How does a binder grip a surface that mixes grease with charge? The site on this bacterial PRC-barrel domain-containing protein is made mostly of strands, where hydrophobic side chains lie among acidic, basic and hydroxyl groups. A binder has to cover the oily parts without stranding the polar ones.

The target: MLKSITEIGNSRVIDFDDSRILGKVTNWIINPEQRKISAFLIKPTGLFKTTLAVSTMDVIEYGPKLIIVKNESALVAPQEVVHLPKLIRQRYKVLGNPVVTQANKKLGTVSELLFETIDSTIQRIYVEPNFLGALKQPDLIISADKIIQITPQKIVVQNDDYAWQPTKTTAIAAH

The starting nanobody: DVQLQASGGGSVQAGGSLRLSCVASQNNVILFFMGWYRQVPGSQRERVALILGLSTYYAGSVEGRFTISRDNAKNSIYLQMNNLKPEDSAVYYCRAFYGGFYWGQGTQVTVSS

In silico complex, binder last:
């Protein structure tokens, strides 16, 4: 199933065993080489709590503005998730980054990202055109197999004749 | 905000059946994460049944006897309770997640031997 990162980024984390709110998603961490969401950063419920992490491998279900884990042990210090401290320092955000073709044609900025819940792989990015001097244009939808490179500063996609699509970003968009 | 209204409790002899209903005020909140809980005095509420997306889950003590179901047209979920035992006597609550957890008011189930 495809899920919107912007919806999930505003989600609560709930344990399956006790049906309790464990915390709130505050960020997500991308592995650019694997093209995956590696983890979510969580502010735990309670006062004076440090940021914890949930590996996407420990998520049992994604719902509307919620993430289900088995229990509290899924929330760990970020250094306990393989490679996560390095990925955090590298700051691969993707959302809000410029998108360019291999020929350096600027297409716009990333407005949304859809990922596959089964394997956490990035499936699509939505690209909002620049507004300056602009007619409103719908977002461009780019399949992940057209992505050449993800860097901290930009996303590079194949040269292609991309067709603009109407802007209707939902977590449950068809196909 | 979600308001949940549970009903269908009552008194029944052991081996009997009851059907609990829970109506939610918000569209589609029941479709993903909703459940039935029960509480006897002096104990914590225990989860009896859960809908999570397309899946259903049951406490071991009620498995095979209780069935959780939903009716999307009525924005409702149900708990069909069959072969009731005295230890099933409790106040039953429905619960749903929508940005946070919400409880319905309890409905009393009493099973006499």
């Amino acid at each position: 199933m495809l899920k919107s990162i912007t919806e999930i980024g505003n989600s609560r984390v709930i344990d399956f065993d006790d049906s309790r709110i464990l915390g709130k998603v505050t960020n997500w961490i991308i592995n650019p080489e694997q093209r995956k969401i590696s983890a979510f950063l969580i502010k735990p419920t309670g006062l004076f709590k440090t940021t914890l992490a949930v590996s996407t491998m420990d998520v049992i279900e994604y719902g509307p503005k919620l993430i289900i884990v088995k229990n509290e042990s899924a929330l760990v210090a970020p250094q306990e998730v393989v490679h996560l401290p390095k990925l955090i320092r590298q700051r691969y955000k993707v959302l809000g980054n410029p998108v360019v073709t291999q020929a350096n044609k600027k297409l716009g900025t990333v407005s949304e990202l859809l990922f596959e819940t089964i394997d956490s792989t990035i499936q699509r990015i939505y690209v909002e055109p620049n507004f300056l001097g602009a007619l409103k244009q719908p977002d461009l939808i780019i399949s992940a197999d057209k992505i050449i490179q993800i860097t901290p500063q930009k996303i590079v996609v194949q040269n292609d004749d991309y067709a603009w699509q109407p802007t209707k970003t939902t977590a449950i968009a068809a196909h | 905000d979600v308001q949940l209204q549970a009903s269908g409790g009552g008194s029944v002899q052991a081996g009997g059946s009851l059907r609990l209903s829970c109506v939610a005020s918000q569209n589609n909140v029941i479709l993903f994460f909703m459940g039935w809980y029960r509480q006897v005095p002096g104990s914590q509420r225990e989860r009896v049944a859960l809908i999570l997306g397309l899946s259903t889950y049951y406490a071991g003590s009620v498995e095979g006897r209780f069935t959780i179901s939903r009716d999307n047209a009525k924005n409702s979920i149900y708990l069909q309770m069959n072969n009731l035992k005295p230890e099933d006597s409790a106040v039953y609550y429905c619960r749903a997640f929508y940005g946070g957890f919400y409880w319905g008011q309890g409905t009393q189930v009493t099973v006499s031997s």

All structures and binding changes here are computed predictions, not observations. Residues are numbered sequentially along each chain, without an antibody numbering scheme. Every change is made in the nanobody, on the current lead, which at first is the starting design.

Q: Phe97 in CDR3 rests against the target's Arg12, Ile14, Ile21 and Leu66. How does Phe97Ile fare?

A: Far worse, in the prediction. No reliable binding pose emerges. Isoleucine is hydrophobic too, but probably lacks the reach and flat face to cover this patch.

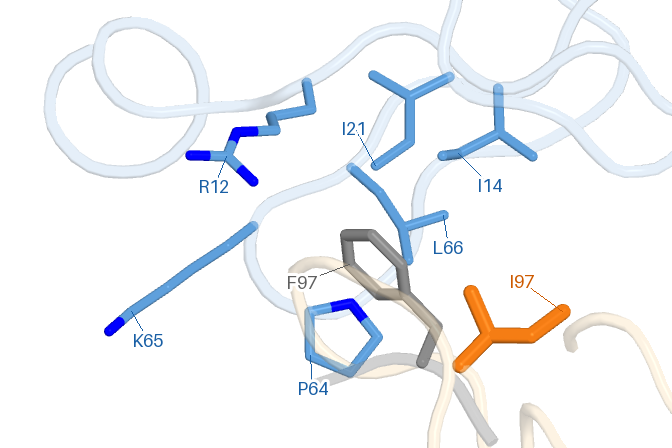
Phe97Ile near the target's Arg12, Ile14, Ile21 and Leu66, with the old side chain gray, the new one orange and target residues blue. These views use one predicted model apiece and draw its polar contacts as dashes; the discussion ignores those that don't recur across predictions.

Q: Leu52 in CDR2 touches the target's Phe16, Glu61 and Ile68. Where does Leu52Arg land relative to the current lead?

A: It is predicted to land far below, with no dependable placement on the target. Although Glu61 offers an opposite charge, burying arginine beside Phe16 and Ile68 is probably too costly.

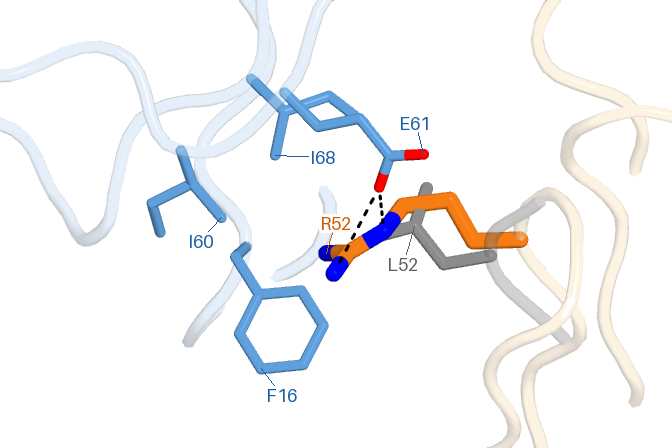
Leu52Arg with the target's Phe16, Ile60, Glu61 and Ile68.

Q: Phe32 in CDR1 lies along the target's Glu61 to Pro64 and Leu66, while Arg95 in CDR3 hydrogen-bonds to the backbone of the target's Ser19. Do Phe32Arg and Arg95His together tighten or loosen the modelled complex?

A: They loosen it greatly, and the pose becomes uncertain. Lost ring packing or histidine's shorter reach could be responsible; the pair cannot be separated.

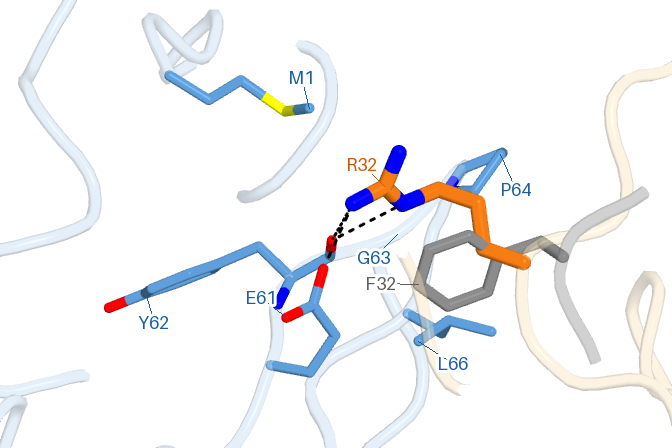
Phe32Arg beside the target's Glu61, Tyr62, Gly63, Pro64 and Leu66.

Q: With Phe32Tyr alone, at that same contact along the target's Glu61 to Pro64, does the nanobody bind more or less avidly?

A: Apparently neither; predicted binding is about unchanged, and the current lead stays. Tyrosine keeps most of the packing and hydrogen-bonds to the target's Glu61. That bond may only repay the cost of taking the groups out of water.

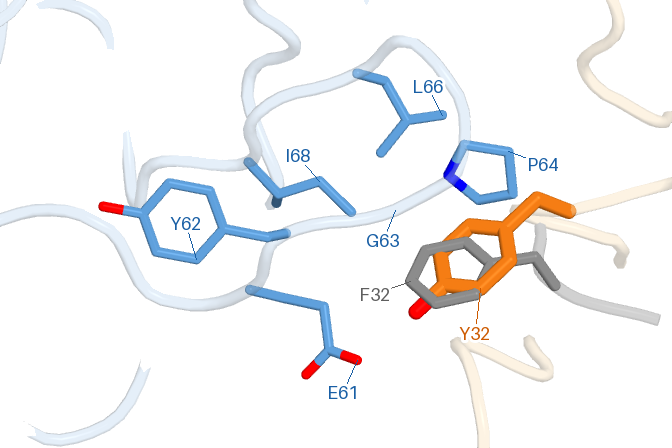
Phe32Tyr with the target's Glu61, Gly63, Pro64 and Leu66.

Q: Leu52 meets the target's Phe16, Glu61 and Ile68, and Arg95 bonds to its Ser19 backbone. How does a variant with Leu52Ile and Arg95Lys fare?

A: It is predicted to fare better, and both changes carry forward. Ile52 sits against the target's Phe16 and Ile68, and Lys95 keeps the backbone bond. Each preserves its chemistry in a different shape, which may fit more neatly, but this variant cannot apportion the credit.

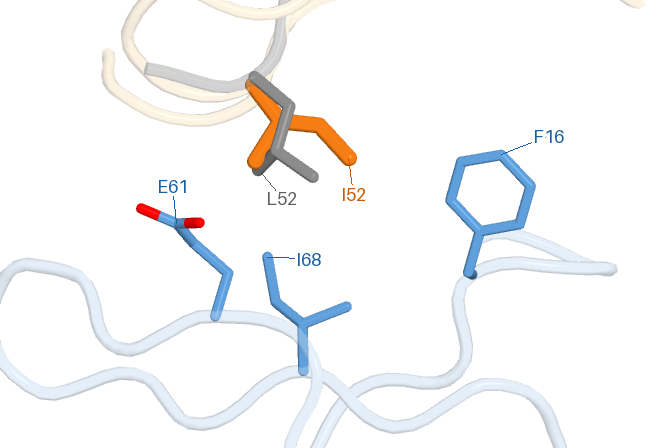
Leu52Ile among the target's Phe16, Glu61 and Ile68.

Q: Leu50 in CDR2 touches the target's Phe16, and Phe101 in CDR3 covers its Ile14, Ser19, Arg20 and Ile21. Where does Leu50Met with Phe101Asn land?

A: Far below the current lead in the computation, with no trustworthy pose. Putting a small amide over isoleucines is a plausible cause, though the methionine may contribute.

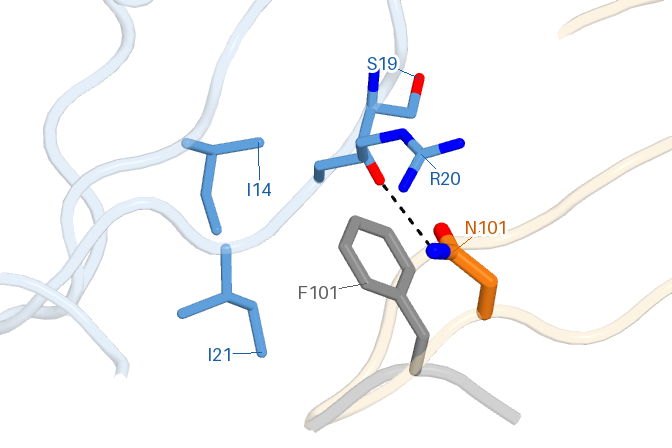
Phe101Asn with the target's Ile14, Ser19, Arg20 and Ile21.

Q: Gly53 in CDR2 has no steady contact with the target. Does Gly53Pro tighten or loosen the modelled complex?

A: It tightens it, and this variant becomes the current lead. Proline only grazes the target's Glu61 to Gly63 and Ile68. However, the nanobody's Leu54 and Ser55 gain backbone hydrogen bonds to the target's Glu61, and Leu54 also leans on it, while Phe32 lets go of Glu61 and Gly63. Proline restricts the backbone, so it probably holds CDR2 in a shape that suits this strand.

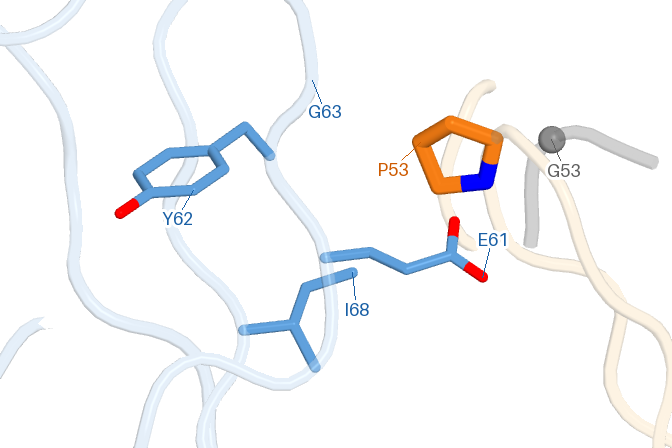
Gly53Pro near the target's Glu61, Tyr62, Gly63 and Ile68.

Q: Lys95 now both touches the target's Ser19 and bonds to its backbone. After the reversion Lys95Arg, is binding more or less avid?

A: Less avid, the prediction suggests, so lysine stays. Arginine keeps the hydrogen bond but loses the packing. The slimmer lysine seems to fit better, and may account for some of the earlier paired gain.

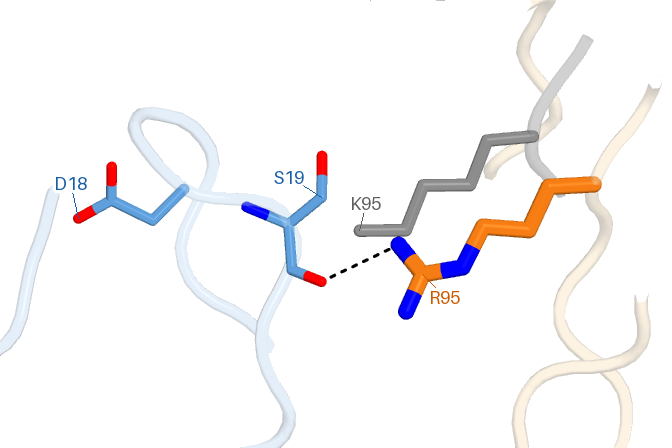
Lys95Arg beside the target's Asp18 and Ser19.

Q: Ser55 in CDR2 hydrogen-bonds to the target's Glu61, through both backbone and side chain. How does Ser55Asp fare?

A: It is predicted to fare far worse. Asp55 loses those bonds and rests on the target's Phe16. In the framework, Arg47 gains a bond to the backbone of the target's Asp17, but Tyr37 loses its bond to Ser19. Aspartate cannot replace serine's hydroxyl as a donor, and probably repels the glutamate as well.

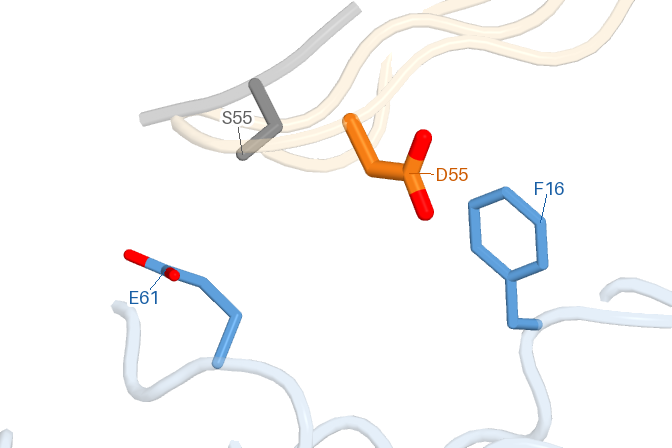
Ser55Asp with the target's Phe16 and Glu61.

Q: Leu54 touches the target's Met1 and Glu61 and makes a backbone bond to Glu61. Where does Leu54Val land?

A: Below the current lead, by prediction. Valine still touches Glu61, as Pro53 now does, but the Met1 contact and the backbone bond disappear. A shorter side chain that branches near the backbone may both fall short and shift the loop.

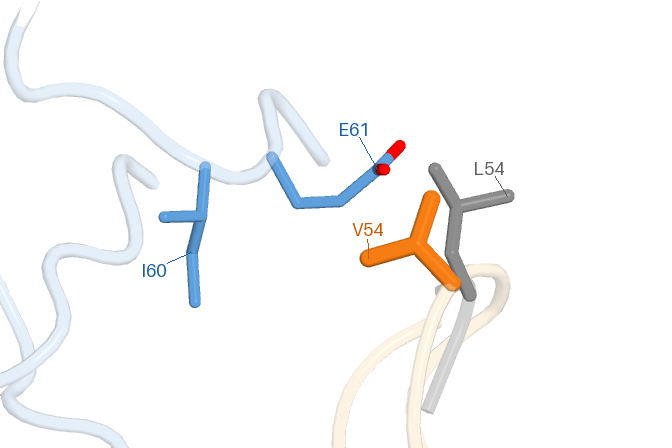
Leu54Val near the target's Ile60 and Glu61, with the old binder laid onto the new pose.

Q: Met34 in CDR1 makes no lasting contact with the target. Does Met34Ala tighten or loosen the computed complex?

A: It tightens it, and the change joins the current lead. Alanine makes no lasting contact either, though the nanobody's Pro53 now settles on the target's Gly63. The contacts explain little here; a smaller side chain may let the loops sit differently.

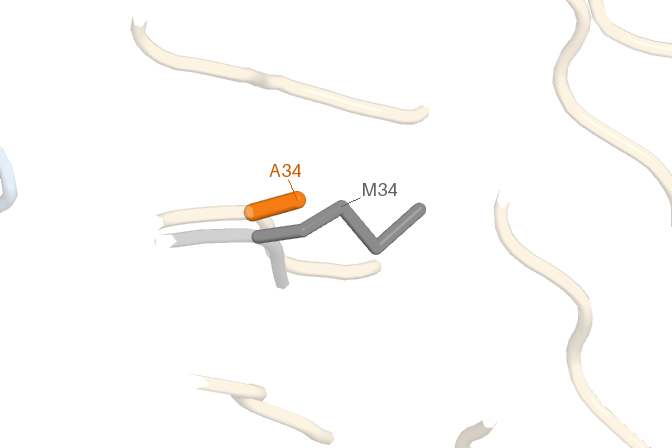
Met34Ala, with no target residue close enough to be drawn.

Q: Pro53 rests on the target's Gly63. After Pro53His, does the nanobody bind more or less avidly?

A: Less avidly, as modelled. Histidine just brushes the target's Glu61. The nanobody's Phe32 and Ile52 pick up contacts, but Phe33 leaves the target's Phe16, and Leu54 loses Met1 and its backbone bond to Glu61. This fits the idea that proline positions its neighbors.

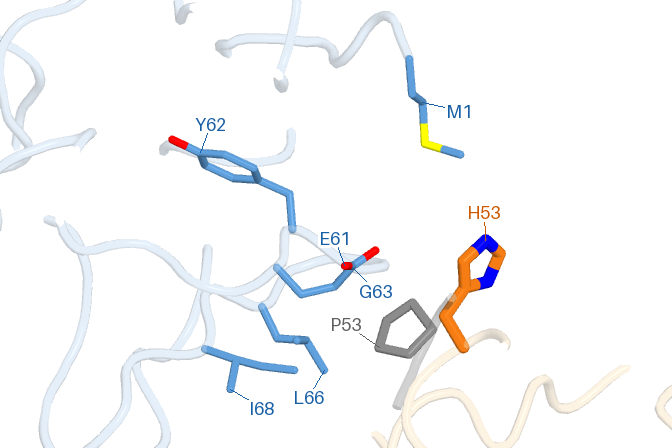
Pro53His near the target's Met1, Glu61, Tyr62 and Gly63.

Q: Phe101 spreads across the target's Ile14, Ser19, Arg20 and Ile21. How does Phe101Ile fare?

A: Worse, in the prediction. Isoleucine reaches only Ile21, and losses extend elsewhere, including Phe33's contact with the target's Phe16 and Ser55's backbone bond to Glu61. The broad ring probably helps seat the whole nanobody.

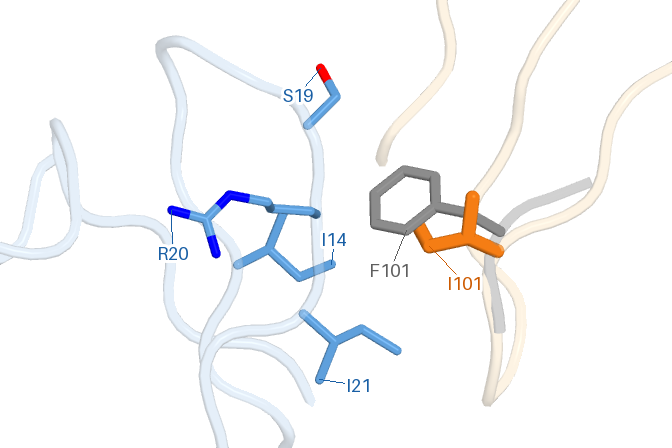
Phe101Ile with the target's Ile14, Ser19, Arg20 and Ile21.

Q: Ser55 is hydrogen-bonded to the target's Glu61. Where does Ser55Leu land against the current lead?

A: It is predicted to land far below. Leucine lies against the target's Phe16 and Ile60, and Phe32 gains contacts, but serine's bonds vanish and Ile52, Pro53 and Leu54 each give up packing. The new hydrophobic contact apparently cannot replace the polar anchor.

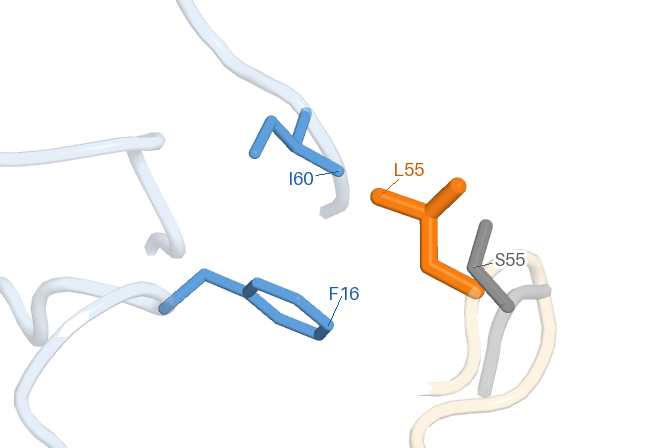
Ser55Leu beside the target's Phe16 and Ile60, with the old binder laid onto the new pose.

Q: Phe97 bridges the target's Arg12, Ile14, Ile21 and Leu66. Does Phe97Val tighten or loosen the modelled complex?

A: It loosens it greatly. Valine touches the target's Ile14, Ser19 and Ile21 but misses Arg12 and Leu66, and the nanobody's Phe101 slips off Ile14. Like isoleucine, it seems too small for the space the ring fills.

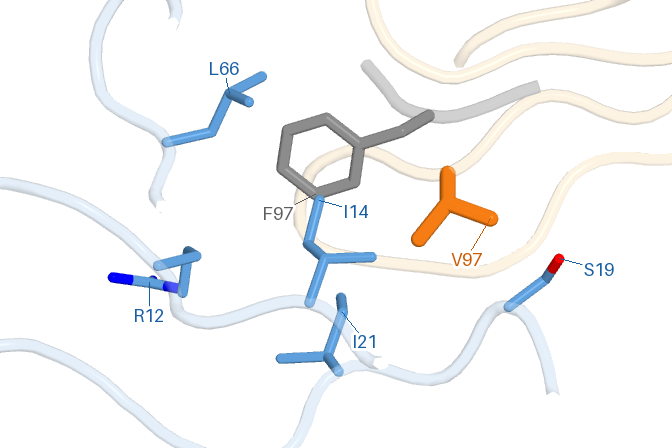
Phe97Val among the target's Arg12, Ile14, Ser19, Ile21 and Leu66.

Q: Ile52 currently sits against the target's Glu61 and Ile68. After Ile52His, is binding more or less avid?

A: It is expected to be far less avid, and no convincing pose is found. As with arginine, a bulkier polar group probably suits this largely oily niche poorly.

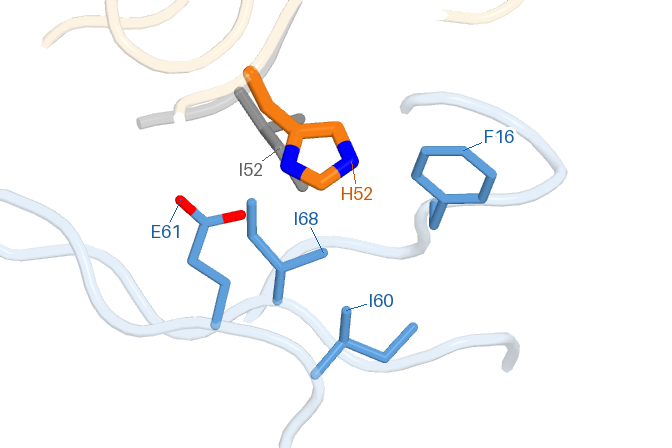
Ile52His with the target's Phe16, Ile60, Glu61 and Ile68.

Q: Phe32 touches the target's Pro64, and Pro53 its Gly63. How does Phe32His combined with Pro53Gly fare?

A: Far worse, by prediction. His32 bonds to the target's Glu61 and touches Gly63 and Pro64, while Gly53 hardly meets the target. Ile52 trades Glu61 for Phe16, Phe33 loses Phe16, and Leu54 loses Met1. The earlier variants at 53 make a more flexible loop a likely contributor, but histidine's share is unknown.

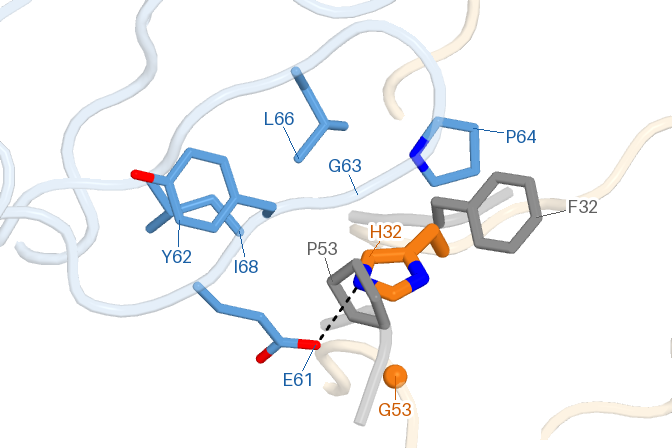
Phe32His and Pro53Gly near the target's Glu61, Gly63, Pro64 and Leu66.

Q: Ser55 holds the target's Glu61 through hydrogen bonds. Where does Ser55Tyr land?

A: Far below the current lead in the prediction. Tyrosine lies on the target's Phe16 and Ile60 without bonding to Glu61. Phe32 gains contacts, while Pro53, Leu54 and Lys95 lose some. Its hydroxyl is probably too far from the backbone to do serine's job.

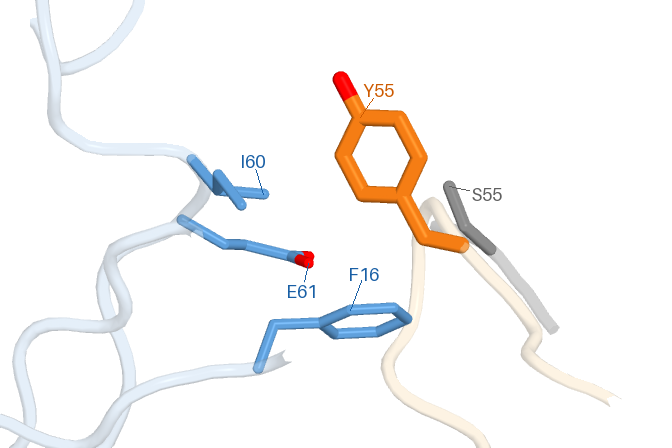
Ser55Tyr with the target's Phe16, Ile60 and Glu61, with the old binder laid onto the new pose.

The best design overall carries Met34Ala, Leu52Ile, Gly53Pro and Arg95Lys. It is predicted to bind far better than the start, with a confidently modelled interface.

Its sequence: DVQLQASGGGSVQAGGSLRLSCVASQNNVILFFAGWYRQVPGSQRERVALIIPLSTYYAGSVEGRFTISRDNAKNSIYLQMNNLKPEDSAVYYCKAFYGGFYWGQGTQVTVSS

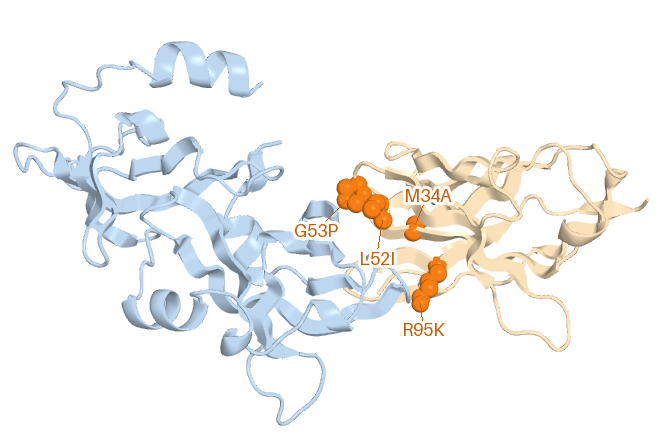
The whole final complex, with the target pale blue, the nanobody pale orange and side chains that differ from the start as orange spheres.

Q: What does this target want from a binder?

A: The predictions favor broad aromatic rings at nanobody positions 97 and 101, covering the target's Ile14, Ile21 and their neighbors. Position 32, beside the target's Pro64, takes phenylalanine or tyrosine about equally. Along the target's Glu61, they favor an aliphatic residue at 52, proline at 53, leucine at 54 and serine at 55, an arrangement that allows close hydrogen bonding. Lysine is preferred to arginine at 95, against the target's Ser19, and alanine to methionine at 34, away from the contact surface.

The nanobody's Phe33, Leu50 and Tyr57 also cover the target's Phe16, and its Tyr37 and Arg47 bond to Ser19, though none is tested alone.

The predictions disfavor smaller aliphatic side chains at 97 and 101, bulky polar ones at 52, valine at 54, glycine or histidine at 53, and acidic or large residues at 55, even when these bring new contacts.